# A nanobody interface on holo-[acyl-carrier-protein] synthase

The target, a bacterial holo-[acyl-carrier-protein] synthase: MGESSNIRVGIDLVRISAIAESLASFGDRFLHRVFTEAEVTYCMSAPMLVSSRLAVRFAAKEATRKALRLDGVGWRDIEVVRQPDGACDIELHGATMAKCGAGRLALSMSHEGDHATAVVIADRNRQ

The starting nanobody: DVQLVESGGGLVQPGGSLRLSCAASESSISDLILAWYRQGPGEQRELVAVILSNGSAYYADSVKGRFTISRDNAKNMVYLLMSNLRPEDTAVYYCNRFSFVPWGQGTQVTVSS

The site is largely helical, running from the target's Ala20 to Ser51 and mixing nonpolar side chains with charged ones. Numbering is sequential along each chain, with no antibody scheme applied. Target residues are labelled as such; all others belong to the nanobody.

All structures and effects described here are computed predictions, judged at the interface, and none is measured. Each round mutates the reference, the best design so far, beginning with the starting nanobody.

## The surface around target Gly27 and Asp28

Round 1, Ile33→Val/Ser53→Tyr, is predicted to diminish binding sharply. In the reference, Ile33 of CDR1 rests against the target's Gly27, Asp28 and Leu31, while Ser53 of CDR2 hydrogen-bonds to target Asp28. The mutant has no reliable placement. Valine may reach too little of this surface, or tyrosine may crowd it.

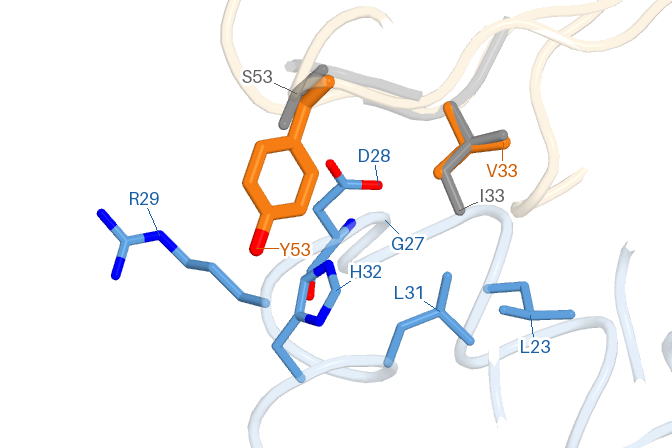
Ile33→Val/Ser53→Tyr near target Gly27, Asp28 and Leu31, with old side chains gray, new ones orange and target residues blue. These views use one predicted model apiece and draw its polar contacts as dashes; a bond that most other predictions lack is treated as absent in the text.

In round 2, Leu32→Tyr/Ile33→Leu also greatly diminishes predicted binding, leaving the complex uncertain. Leu32 only grazes the target's Ala24, Ser25 and Gly27, so a ring here could disturb the loop itself. Leucine at 33 keeps isoleucine's size but moves its branch, which may spoil the fit.

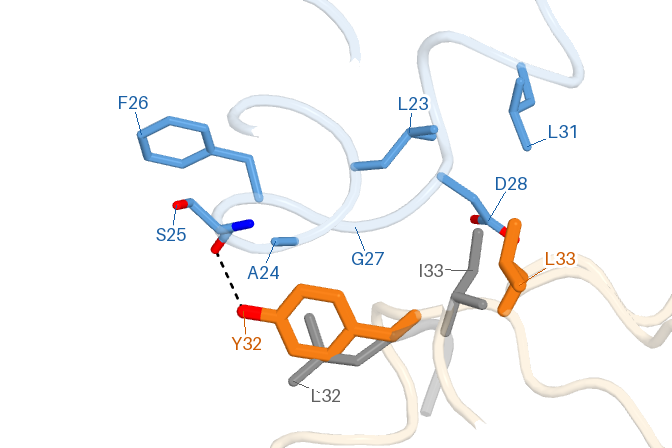
Leu32→Tyr/Ile33→Leu beside target Ala24, Gly27, Asp28 and Leu31.

## The nonpolar patch and its borders

Round 3 combines Leu32→Val/Val50→Asp/Phe98→Leu and is predicted to diminish binding severely. Val50 normally touches target Met44, and Phe98 of CDR3 lies against the target's Leu23 and Val50. No dependable arrangement emerges. Aspartate is a plausible culprit, since burying a charge against methionine costs hydration without supplying a partner.

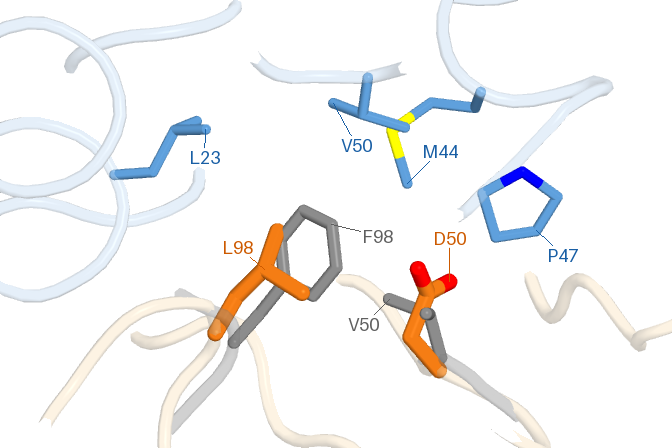
Phe98→Leu/Val50→Asp with target Leu23, Met44, Pro47 and Val50.

A steep fall in predicted binding follows Ile33→Asp/Ser53→Lys/Ser99→Phe in round 4. Aspartate puts a negative charge near target Asp28, lysine replaces that residue's compact hydrogen-bonding partner, and phenylalanine enlarges the side chain touching target Ala20. With the binding geometry unresolved, their effects cannot be separated.

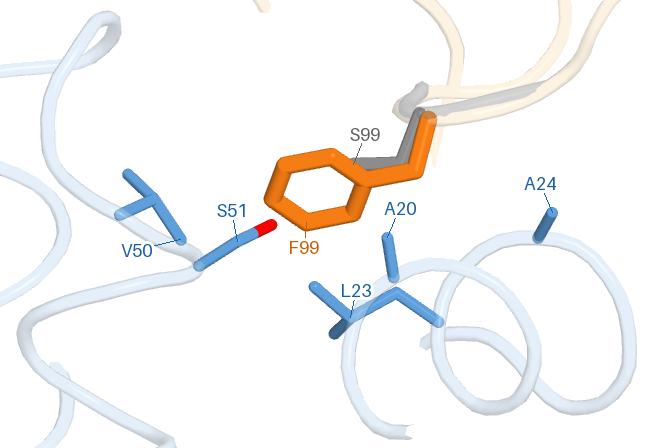
Ser99→Phe near target Ala20, Leu23, Val50 and Ser51.

Tyr59→His/Phe98→His, in round 5, is expected to diminish binding markedly, and yields no convincing complex. Tyr59 merely brushes target Pro47. Position 98 seems the likelier cause, because a polar imidazole is a poor companion for the target's Leu23 and Val50.

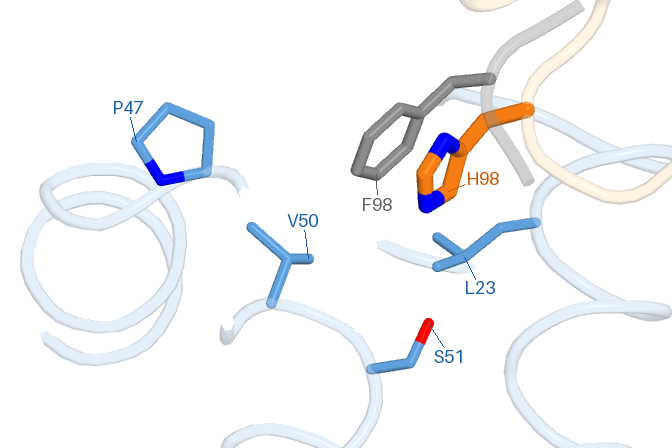
Phe98→His facing target Leu23, Pro47 and Val50.

Round 6 introduces Tyr58→Arg/Tyr59→Phe/Ser99→Arg, and predicted binding diminishes heavily. The reference sets Tyr58 against target Met44 and Ser99 against target Ala20. The mutant's placement is uncertain, but two charges on nonpolar surfaces probably matter more than the hydroxyl lost at 59.

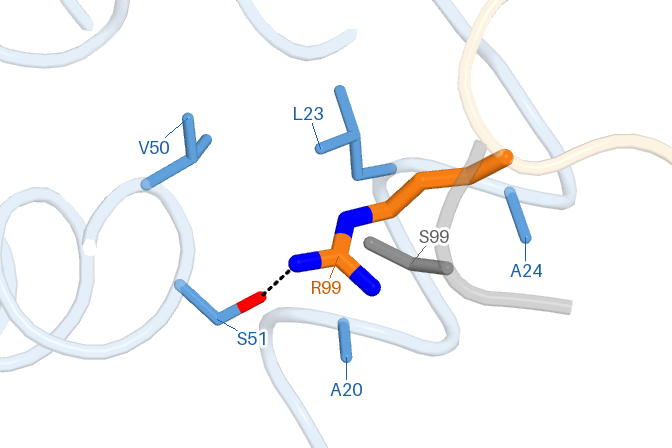
Ser99→Arg among target Ala20, Leu23 and Val50.

For round 7, Arg97→Ala/Ser99→Ala is predicted to diminish binding drastically, with no trustworthy orientation. Arg97 donates a hydrogen bond to the backbone of target Ala24, which a methyl group cannot do. That loss may outweigh the small change beside target Ala20.

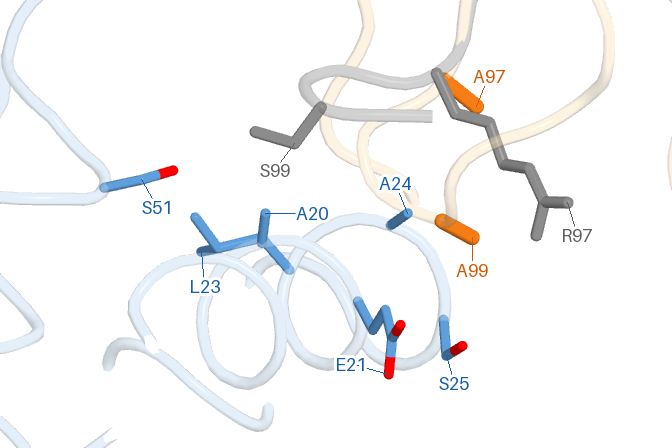
Arg97→Ala/Ser99→Ala near target Ala20 and Ala24.

Round 8, Ser99→Phe/Phe100→Gln, is predicted to diminish binding. Phe99 keeps the contact with target Ala20 and extends to the target's Leu23 and Val50. However, Gln100 scarcely reaches target Ala24, where Phe100 rested, and Ser53 loses its packing against target Asp28. These losses apparently exceed the gain.

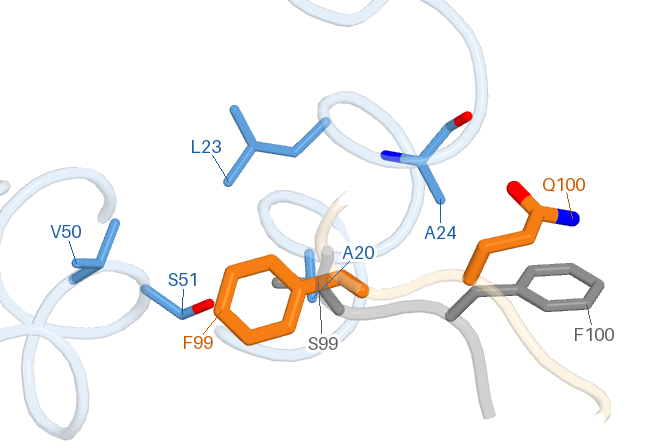
Ser99→Phe/Phe100→Gln with target Ala20, Leu23, Ala24 and Val50.

## Polar contacts and the target Met44 face

Asp31→Thr/Tyr58→Trp is predicted to diminish binding strongly in round 9, where the complex is poorly defined. Asp31 makes a backbone hydrogen bond with target Asp28 and a salt bridge with target Arg29. Threonine removes the charge and adds a branch near the backbone, while tryptophan may be too broad for the place beside target Met44.

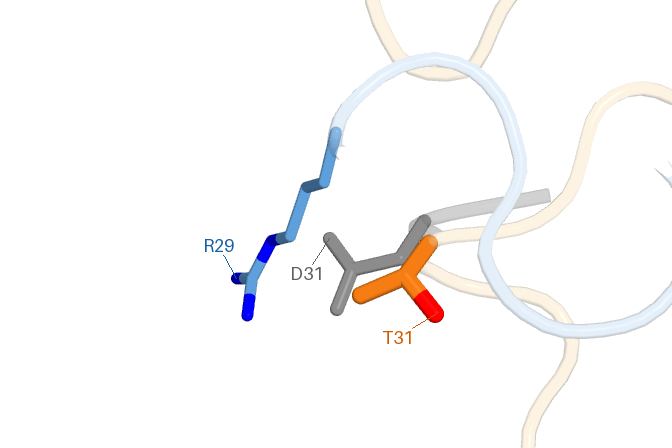
Asp31→Thr beside target Arg29.

Round 10 brings Asn54→Glu/Tyr58→Gly and a large drop in predicted binding, again without a settled geometry. Asn54 lies at the fringe of target Asp28, which could repel glutamate. Glycine at 58 removes the ring covering target Met44.

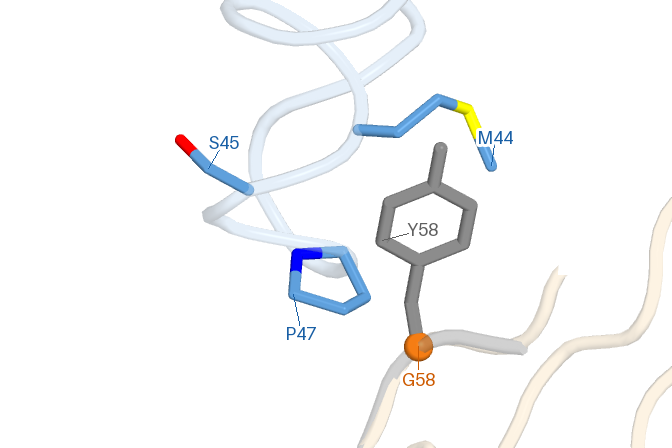
Tyr58→Gly near target Met44, Ser45 and Pro47.

In round 11, Ile33→Ser/Ser53→Trp/Asn54→Tyr is expected to diminish binding severely. Serine gives up nonpolar surface against the target's Gly27 and Leu31, and two large rings arrive beside target Asp28. No credible complex forms, perhaps because one spot is hollowed out while its neighbor is overfilled.

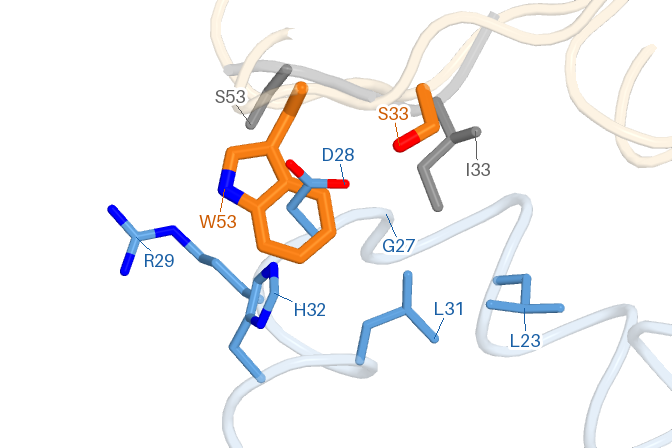
Ile33→Ser/Ser53→Trp around target Gly27, Asp28 and Leu31.

## Packing from target Leu23 to Pro47

Round 12, Val50→Ile/Phe98→Ile/Ser99→Phe, is predicted to boost binding, and all three mutations enter the reference. Position 50 shifts from target Met44 to target Pro47. Ile98 retains target Leu23 but releases target Val50, while Phe99 spans the target's Ala20, Leu23, Val50 and Ser51. A smaller residue at 98 may make room for the ring at 99. Phe99 also appears in rounds 4 and 8, so any benefit depends on its companions.

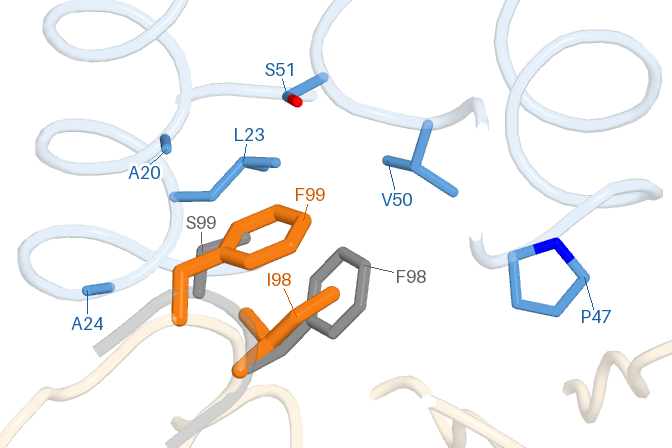
Phe98→Ile/Ser99→Phe against target Ala20, Leu23, Val50 and Ser51.

Ile50→Val/Leu52→Trp, in round 13, greatly diminishes predicted binding and leaves the placement in doubt. Ile50 contacts target Pro47, and Leu52 contacts target Leu31. Since the starting design accommodates valine at 50, the bulky indole at 52 is the stronger suspect.

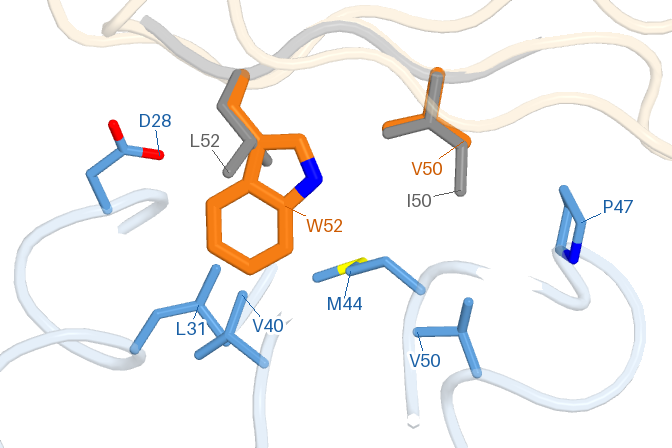
Ile50→Val/Leu52→Trp with target Leu31, Met44 and Pro47.

## The rim and the target's acidic side

Round 14 makes Leu34→Met/Phe100→Tyr, which is predicted to boost binding and becomes the reference. Position 34 has no consistent target contact before or after. Phe100 by now only skims target Ala24, and Tyr100 has no regular partner. The contacts do not explain this gain.

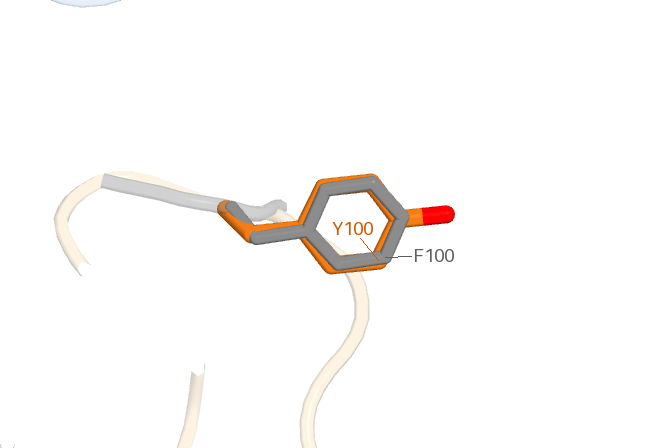
Phe100→Tyr, with no target residue near enough to be drawn.

With Asp31→Gly/Ser53→Gly/Asn54→Arg, round 15 is also predicted to boost binding, and the three mutations are kept. Asp31 has by this stage only glancing contacts, whereas Gly31 restores the backbone hydrogen bond with target Asp28. Gly53 gives up serine's side-chain bond to that residue but keeps the backbone one.

Arg54 preserves asparagine's backbone bond to target Asp28, packs against and hydrogen-bonds to target His32, and forms a salt bridge with target Glu37. Its length and charge suit these partners, and the glycines may help the loops settle, though no mutation is tested alone.

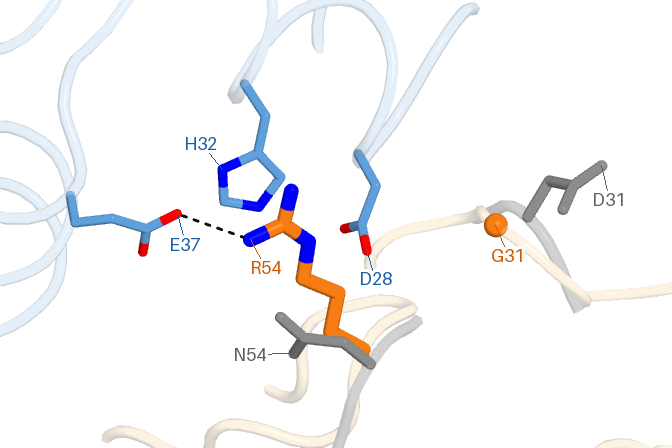
Asp31→Gly/Asn54→Arg with target Asp28, His32 and Glu37.

Round 16, Leu52→Ala/Gly53→Arg/Tyr100→Met, is predicted to diminish binding sharply, with no reliable complex. Alanine is probably too short to replace Leu52 across the target's Leu31 and Met44. Arginine may crowd the backbone bond from 53 to target Asp28 despite its complementary charge. Tyr100 hardly meets target Ala24, so methionine's effect is unclear.

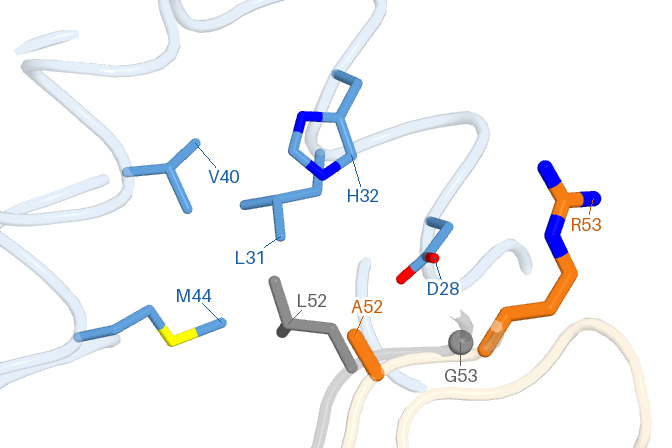
Leu52→Ala/Gly53→Arg near target Asp28, Leu31 and Met44.

In round 17, Gly31→Thr/Leu52→Lys/Arg97→Glu causes a large loss of predicted binding, and the orientation becomes uncertain. Lysine puts a charge against the target's nonpolar Leu31 and Met44, and threonine may strain the backbone bond from 31 to target Asp28. Arg97 now barely reaches target Ala24, so its charge reversal is harder to interpret.

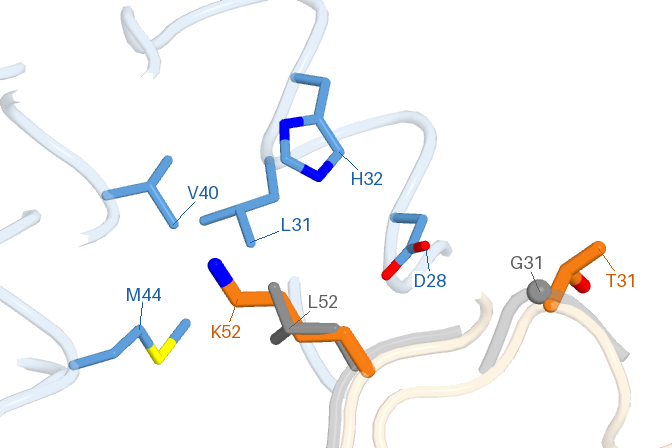
Gly31→Thr/Leu52→Lys near target Asp28, Leu31 and Met44.

## The assembled interface

The best design is the reference from round 15, which carries the mutations of rounds 12, 14 and 15. Its interface is confidently modelled, and it is predicted to bind far better than the starting nanobody.

Its sequence: DVQLVESGGGLVQPGGSLRLSCAASESSISGLIMAWYRQGPGEQRELVAIILGRGSAYYADSVKGRFTISRDNAKNMVYLLMSNLRPEDTAVYYCNRIFYVPWGQGTQVTVSS

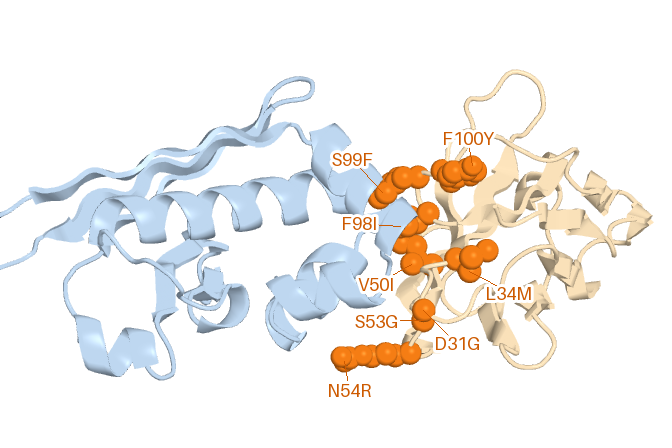
The whole complex, with the target pale blue, the nanobody pale orange and side chains that differ from the start as orange spheres.

The predictions favor well-fitted nonpolar side chains over the target's hydrophobic surface. Phe99 covers the target's Ala20, Leu23, Val50 and Ser51, with the smaller Ile98 alongside on target Leu23. Ile50 meets target Pro47, Leu52 bridges the target's Leu31 and Met44, Tyr58 adds a ring against target Met44, and Ile33 rests on target Gly27. On the polar side, they favor glycines at 31 and 53, whose backbones bond to target Asp28, and a long, positive side chain at 54 that reaches the target's His32 and Glu37.

The predictions disfavor designs with charges at 50, 52, 58 or 99, large residues at 53, threonine at 31, glutamate or tyrosine at 54, or any of the tested replacements of Ile33, Leu52, Tyr58 and Arg97. Because every round changes several residues, these preferences describe combinations more securely than single positions.